# Shaping a minibinder around a proline on a thioredoxin-like fold

The most distinctive residue of this site is a proline at the start of a helix, its nonpolar ring flanked by glutamates. The target is a bacterial thioredoxin-like fold domain-containing protein, and the binder is a helical minibinder of 86 residues.

Target sequence: MGLVKLFIKNRCPRCPHAKQIGKELKAAGFKVQEYDVETPEGLAEASFYSVQATPTFIIEDLQENMLADFRGVVPSVQQIQNLLCPTAGRSN

Starting binder: MTKKEKLEELEEKAKEAMKKLMKLLSNGGGNIEEIRELLDDFKDLLQEFIDIIFADDDDDYDDYYYSQLQKFLRFYRYVKRKLKRQ

Modelled complex:
């Protein structure tokens, strides 16, 4: 399973919804790291990924290869789940 | 102290901290505790930089300092990831 990087800040209208999606992903067993872009660590990471809008989700595999990005938008849990756990014959 | 004077001071201190960190890293990183302490000091300087730049909309002068901040942040991330060996 990979990693979800969530970039947020204070006074960000869509960030509460993004945080809720992050909380749901954590409850589903995915790794989510939040980065506050108003801190040195968060801004440094945001600069590395060219993040210019909040919220932003960066989806990576275990090798830190980018699988997808959602910049200035909030994806669904299912969209992210499909990227990190593509189903390989575990259905009925 | 004006905001411009504070930014000039912060830039000087950040450049000095970066030089010290580069020197310690080139010595094979033998004193990792000293590197971590200097990196924490560097982080604190960068936080002050961020607070001024993001709180102040004096944009004509911030383009230079924003560019410098980006260079320092890139270095900060480089060192932090280099230390992440555990």
């Amino acid at each position: 399973m990979g990693l979800v990087k969530l970039f947020i800040k204070n006074r960000c209208p869509r960030c509460p919804h993004a945080k809720q999606i992050g909380k749901e992903l954590k409850a589903a067993g995915f790794k989510v790291q939040e980065y506050d872009v108003e801190t040195p660590e968060g801004l440094a990471e945001a600069s590395f990924y060219s993040v210019q809008a909040t919220p932003t989700f960066i989806i990576e595999d275990l090798q830190e290869n980018m699988l997808a990005d959602f910049r200035g938008v909030v994806p669904s849990v299912q969209q992210i789940q499909n990227l990190l756990c593509p189903t390989a014959g575990r259905s009925n | 102290m004006t905001k411009k004077e504070k930014l000039e001071e912060l830039e000087e201190k950040a450049k000095e901290a970066m030089k010290k960190l580069m020197k310690l890293l080139s010595n094979g990183g033998g004193n990792i505790e000293e590197i971590r302490e200097l990196l924490d000091d560097f982080k604190d300087l960068l936080q002050e930089f961020i607070d001024i730049i993001f709180a102040d909309d004096d944009d004509d002068y911030d383009d230079y300092y924003y560019s410098q901040l980006q260079k320092f942040l890139r270095f900060y991330r480089y060192v932090k990831r280099k230390l992440k060996r555990q």

Every structure and binding effect described here is computed, not measured. Replacements are always in the binder, whose second and third helices face the target's Pro40 and its neighbors. Each mutant is made from, and compared with, the best design so far.

## The rim around target Pro40 and Glu41

Lys43Arg changes a lysine on the second helix that rests against target Pro40. Predicted affinity rises, and this becomes the best design so far. Arg43 keeps the proline contact and adds a salt bridge to target Glu41, probably helped by its broad guanidinium group. Binder Lys80 gives up its own bridge to Glu41, while binder Tyr76 gains a hydrogen bond to it and reaches Pro40.

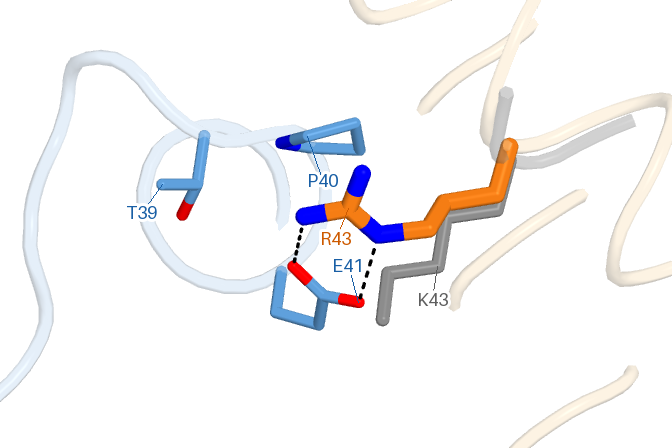
Lys43Arg beside target Thr39, Pro40 and Glu41, with the old side chain in gray, the new one in orange and target residues in blue. Here and below, any dashes link polar atoms that lie close in one sampled model; a bond that most other predictions lack is treated as absent in the text.

## The third helix along target Leu43 to Phe48

In Leu69Ile + Leu73Tyr + Arg81Gln, the original Leu69 grazes target Leu43, Leu73 sits against target Pro40, Leu43 and Ala44, and Arg81 pairs with target Glu64. The predicted loss is large. The binder cannot be placed reliably, so there are no new contacts to read. Crowding at position 73 and the missing charge at 81 are both plausible causes.

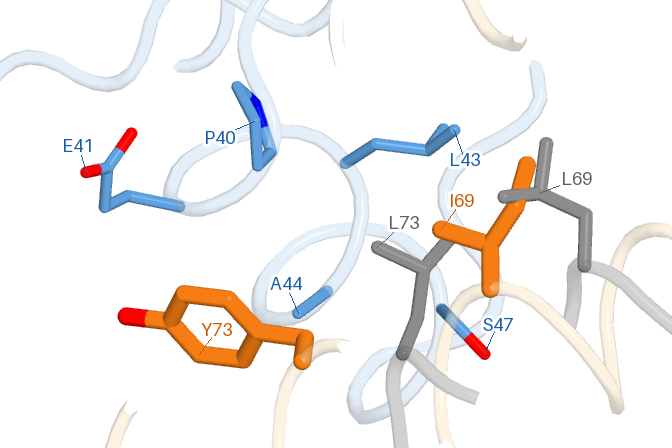
Leu73Tyr and Leu69Ile with target Pro40, Glu41, Leu43, Ala44 and Ser47.

Gln70Phe + Tyr76Phe + Lys80Arg alters a glutamine hydrogen-bonded to target Ser47, the tyrosine over Pro40 and Glu41, and a lysine now without a steady partner. The combination is expected to enhance affinity, and all three replacements carry forward. Phe70 covers target Leu43 and Ser47, Phe76 stays in place without the hydrogen bond, Arg80 leans on Glu41, and binder Arg77 settles against target Glu45. Extra buried surface may outweigh the lost hydrogen bonds, though no single replacement can take the credit.

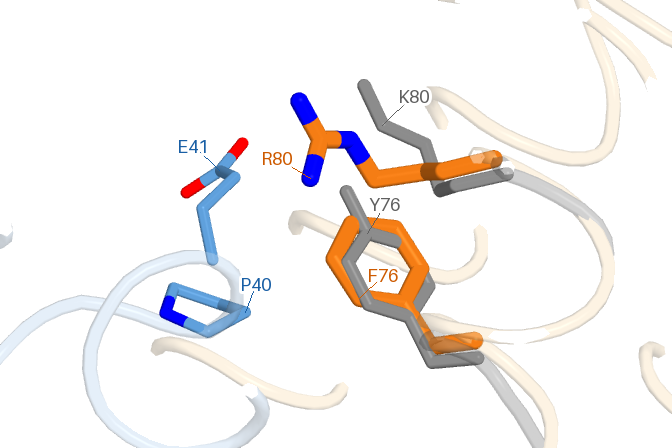
Tyr76Phe and Lys80Arg next to target Pro40 and Glu41.

Phe76Gln + Arg77Ile + Arg80Lys replaces two neighbors of target Glu41 along with Arg77, which lies across target Ala44, Glu45 and Phe48 and forms a salt bridge with Glu45, despite the like charge of target Lys5 nearby. Predicted affinity falls sharply. Gln76 and Ile77 only brush the surface, and binder Arg81 loses Glu64. Lys80 does pair with Glu41, but that apparently cannot make up for the thinner packing.

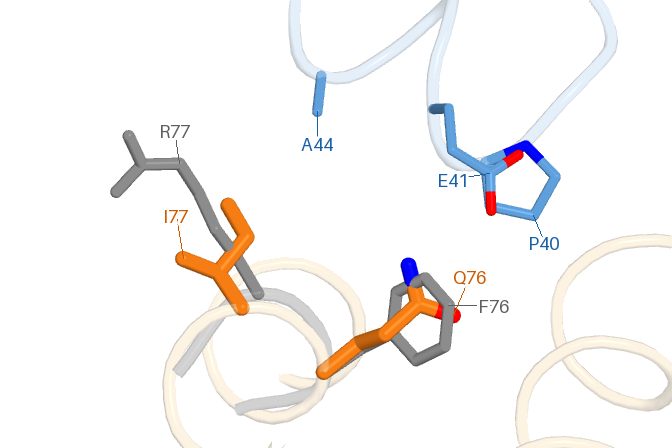
Arg77Ile and Phe76Gln near target Pro40, Glu41 and Ala44, with the old binder laid onto the new pose.

Phe70Tyr adds a hydroxyl to the ring covering target Leu43 and Ser47. Predicted affinity is essentially unchanged, so Phe70 stays. Tyrosine touches the same residues, suggesting that the ring does the work and the hydroxyl is merely tolerated.

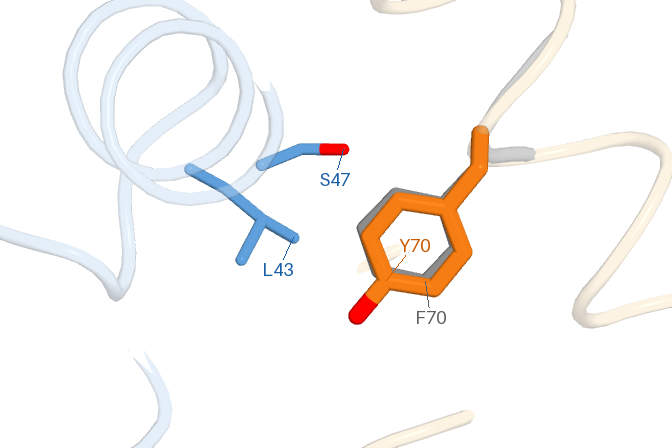
Phe70Tyr beside target Leu43 and Ser47.

Leu73His + Arg77Ile + Arg81Lys changes the leucine beside target Pro40 and the arginines paired with target Glu45 and Glu64. The predicted effect is strongly negative. No trustworthy binding arrangement emerges. A polar ring on a nonpolar patch, combined with the loss of Glu45's partner, could explain it.

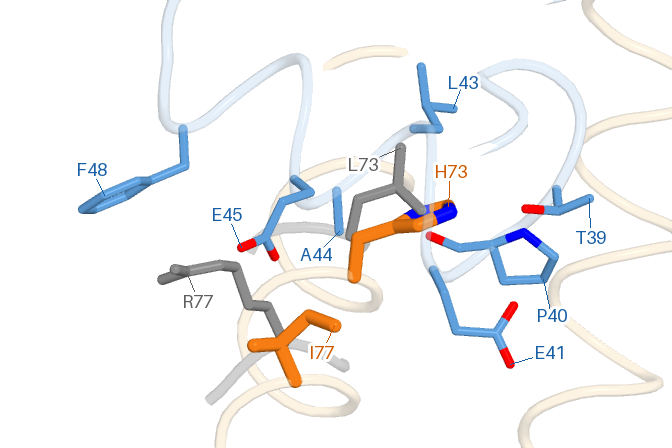
Leu73His and Arg77Ile with target Thr39, Pro40, Glu41, Leu43, Ala44, Glu45 and Phe48.

## Both helices around the target's Glu38 to Leu43 stretch

Arg43Gly + Phe70Tyr + Phe76Val alters both side chains that span target Pro40 and Glu41, plus the ring over target Leu43. This mutant is expected to reduce affinity greatly. Gly43 has no salt bridge to offer, Val76 makes no steady contact, and binder Ile50 slips off target Glu38 and Thr39. Since Tyr70 was neutral alone, the smaller residues at 43 and 76 are the likely cause.

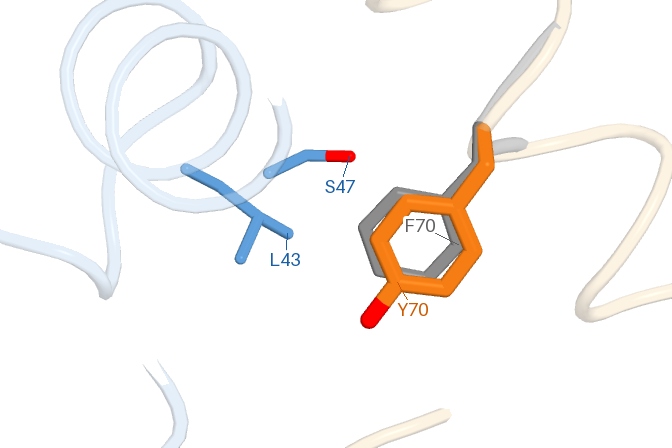
Phe70Tyr in this triple mutant, with target Leu43 and Ser47.

Ile50Glu + Arg77Val + Arg81Glu replaces an isoleucine nestled among target Glu38, Thr39, Pro40 and Leu43, and the arginines serving Glu45 and Glu64. The result is a large predicted loss. The modelled complex is too uncertain to interpret, but removing positive charges and adding negative ones should suit this acidic surface poorly.

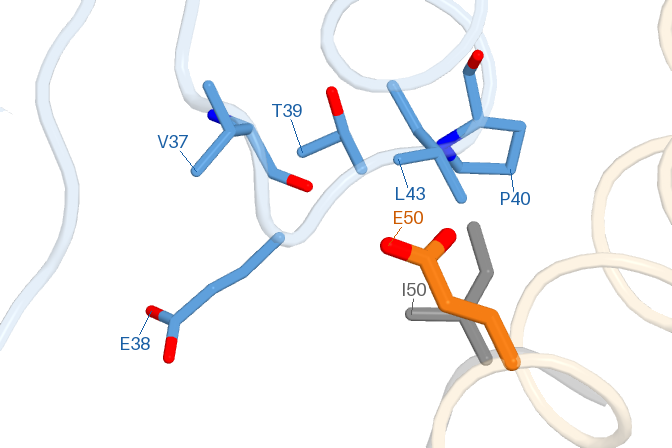
Ile50Glu with target Val37, Glu38, Thr39, Pro40 and Leu43.

Ile50Met puts an unbranched side chain in that same spot between target Glu38 and Leu43. The predicted effect is neutral, and Ile50 is retained. Methionine preserves the contacts, so this position seems to accept more than one hydrophobic shape.

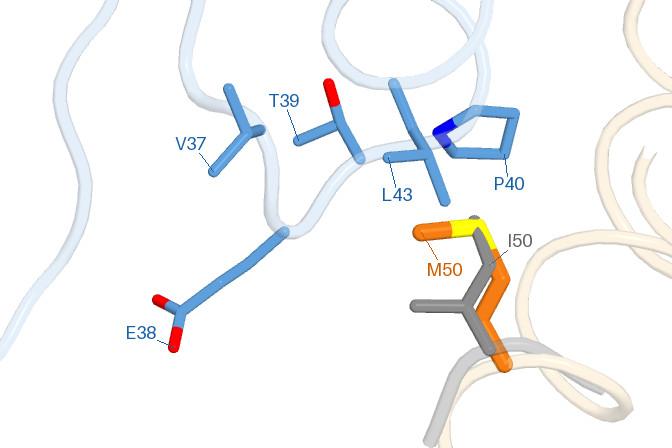
Ile50Met with target Val37, Glu38, Thr39, Pro40 and Leu43.

Phe54His + Phe76Leu + Arg77Phe exchanges the ring on target Leu43, the ring on Pro40 and Glu41, and the arginine on Glu45. Predicted affinity falls steeply. His54 only skims target Val37 and Glu38, Leu76 hardly reaches Pro40, and Phe77 finds no steady partner. Binder Arg80 gains a bridge to Glu41 while Arg81 loses Glu64. Hydrophobic bulk alone seems a poor substitute for side chains that fit.

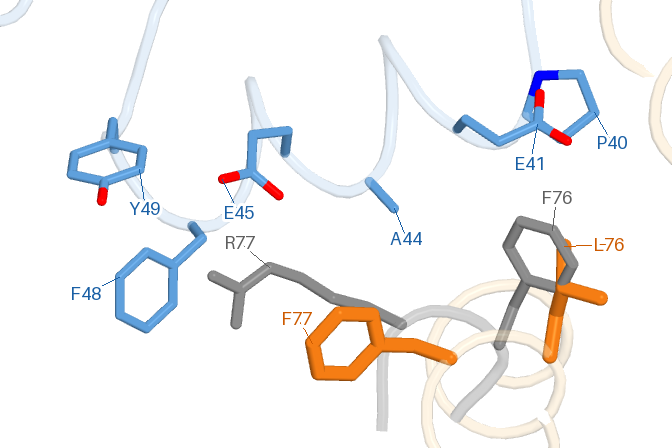
Arg77Phe and Phe76Leu with target Pro40, Glu41, Ala44, Glu45, Phe48 and Tyr49.

Gln47Leu + Phe76Tyr + Arg77Lys involves the same positions 76 and 77, plus a glutamine that touches target Pro40 and hydrogen-bonds to the backbone of target Glu38. The predicted loss is again large. Tyr76 hydrogen-bonds to Glu41 and Lys77 keeps the Glu45 bridge, but Leu47 cannot make the backbone bond. Binder Ile50 also loses Thr39, and Arg81 loses Glu64. The missing polar links may matter most, though this mutant cannot separate the causes.

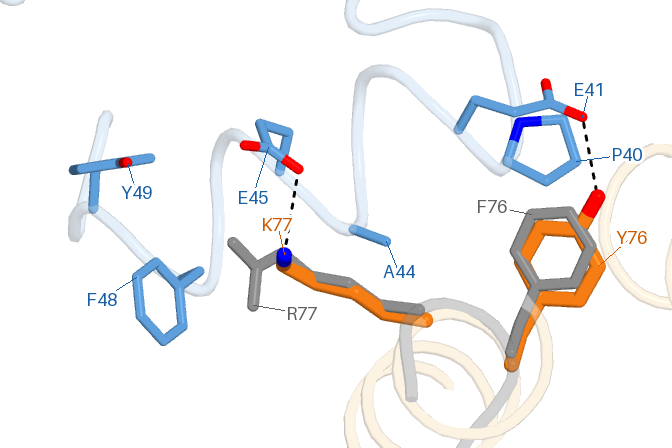
Arg77Lys and Phe76Tyr with target Pro40, Glu41, Ala44, Glu45, Phe48 and Tyr49.

Met22Glu + Phe70Leu + Phe76Tyr combines a first-helix position that has no steady target contact with the rings over target Leu43 and Pro40. The predicted effect is negative. Glu22 stays off the target, Tyr76 bonds to Glu41, and binder Arg77 fits less closely against Glu45. Leu70 leaves Leu43 and just grazes Ser47, which may mean it is too small to replace a ring.

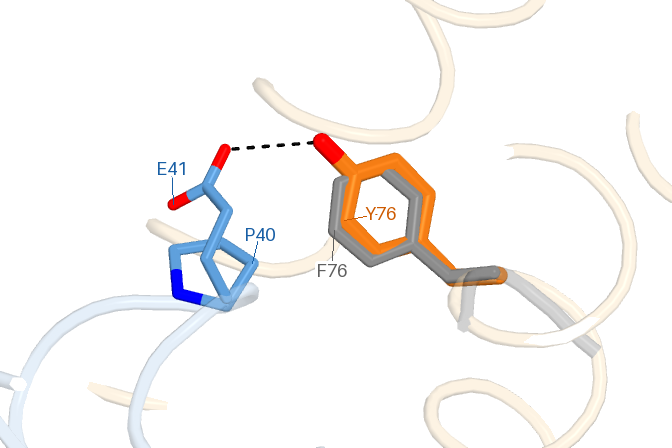
Phe76Tyr next to target Pro40 and Glu41.

Gln47His swaps the side chain that bonds to target Glu38's backbone and touches Pro40. There is no clear predicted gain or loss, and Gln47 remains. Histidine keeps both interactions, although binder Ile50 loses Glu38 and Thr39. Together with the Leu47 mutant, this hints that a hydrogen-bond donor matters here.

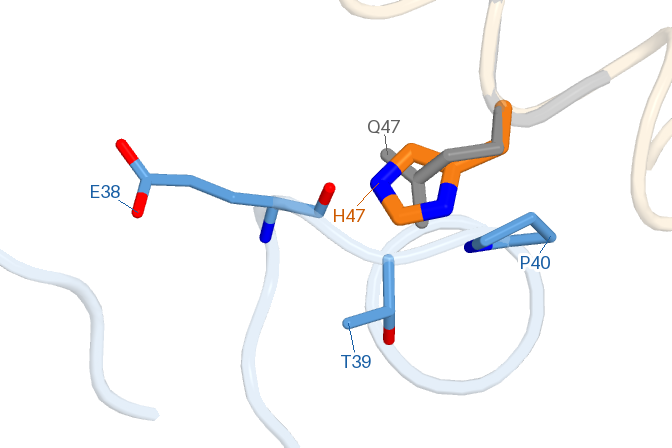
Gln47His with target Glu38, Thr39 and Pro40.

## The surface around target Ala44

Leu73Tyr, now alone, enlarges the side chain that meets target Pro40, Leu43 and Ala44. It is expected to reduce affinity substantially. The binder shifts: Tyr73 loses Pro40, and binder Phe54 and Phe70 both leave Leu43. New contacts from binder Phe54 to target Glu38 and binder Asp57 to target Arg11 do not compensate. The ring is probably too bulky, which could also account for the earlier triple mutant containing it.

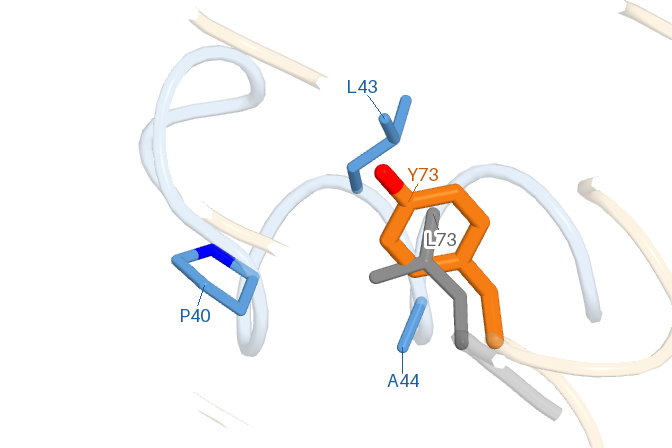
Leu73Tyr against target Pro40, Leu43 and Ala44.

Arg77Thr shortens the side chain spanning target Ala44, Glu45 and Phe48. Predicted affinity falls. Thr77 makes only glancing contact with Ala44, while binder Arg80 and Arg81 lose Glu41 and Glu64. Arginine's length and charge appear to be worth any repulsion from target Lys5.

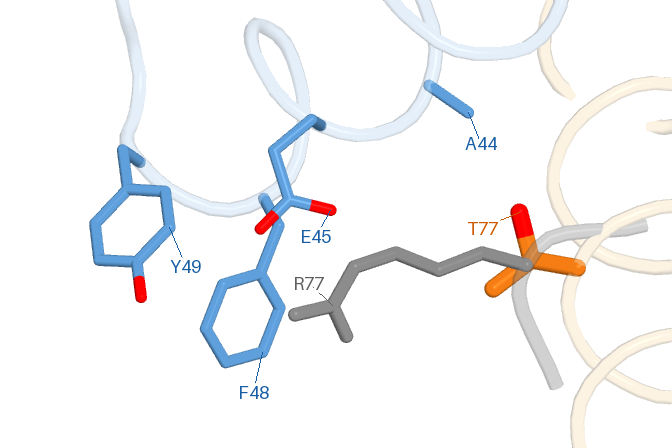
Arg77Thr with target Ala44, Glu45, Phe48 and Tyr49.

Phe70Ile + Leu73Ile + Phe76Tyr changes the hydrophobic row running from target Ser47 past Leu43 to Pro40. The predicted effect is strongly negative. Ile70 holds Leu43 but loses Ser47, Ile73 keeps leucine's partners, Tyr76 bonds to Glu41, and binder Leu69 moves onto Leu43. Binder Arg77 loosens against Glu45, and Arg81 loses Glu64. Beta-branched residues may disturb the helix, but the contacts do not fully explain so large a drop.

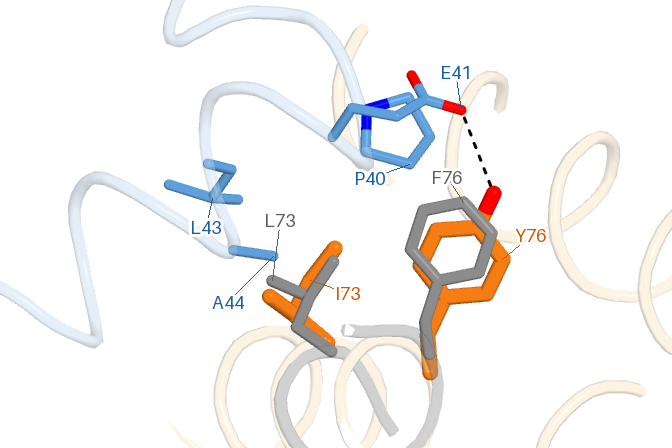
Leu73Ile and Phe76Tyr with target Pro40, Glu41, Leu43 and Ala44.

Leu73Met offers a more flexible side chain to target Pro40, Leu43 and Ala44. The outcome is a predicted loss. Methionine touches the same residues, so the contacts give no explanation; leucine may simply fit more snugly.

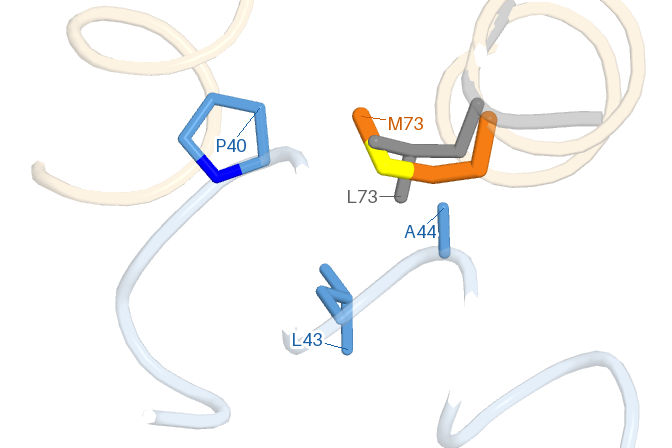
Leu73Met against target Pro40, Leu43 and Ala44.

## The whole interface

The best design overall carries Lys43Arg + Gln70Phe + Tyr76Phe + Lys80Arg. Its interface is modelled with confidence, and it shows a large predicted gain over the start.

Final binder: MTKKEKLEELEEKAKEAMKKLMKLLSNGGGNIEEIRELLDDFRDLLQEFIDIIFADDDDDYDDYYYSQLFKFLRFFRYVRRKLKRQ

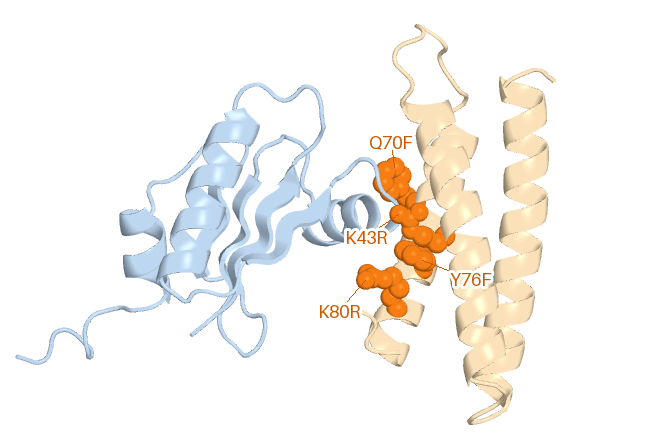
The final complex, with the target in pale blue, the binder in pale orange and side chains that differ from the start as orange spheres.

The predictions favor a close hydrophobic fit around target Pro40, Leu43 and Ala44. On the binder, that means leucine at 73, isoleucine or methionine at 50, and phenylalanine or tyrosine at 70, supported by Leu46, Phe54 and Phe76. At position 47, glutamine or histidine can hydrogen-bond to the backbone of target Glu38.

Around that core, they favor long, positive side chains: binder Arg43 and Arg80 at target Glu41, Arg77 at Glu45 and Arg81 at Glu64. The evidence is most direct for positions 43 and 77, since 80 and 81 change only in combinations.

They disfavor a bulky ring or even methionine at 73, and a short side chain at 77. With less certainty, they also argue against shrinking the rings at 70 and 76 or bringing negative charge up to the target's glutamates.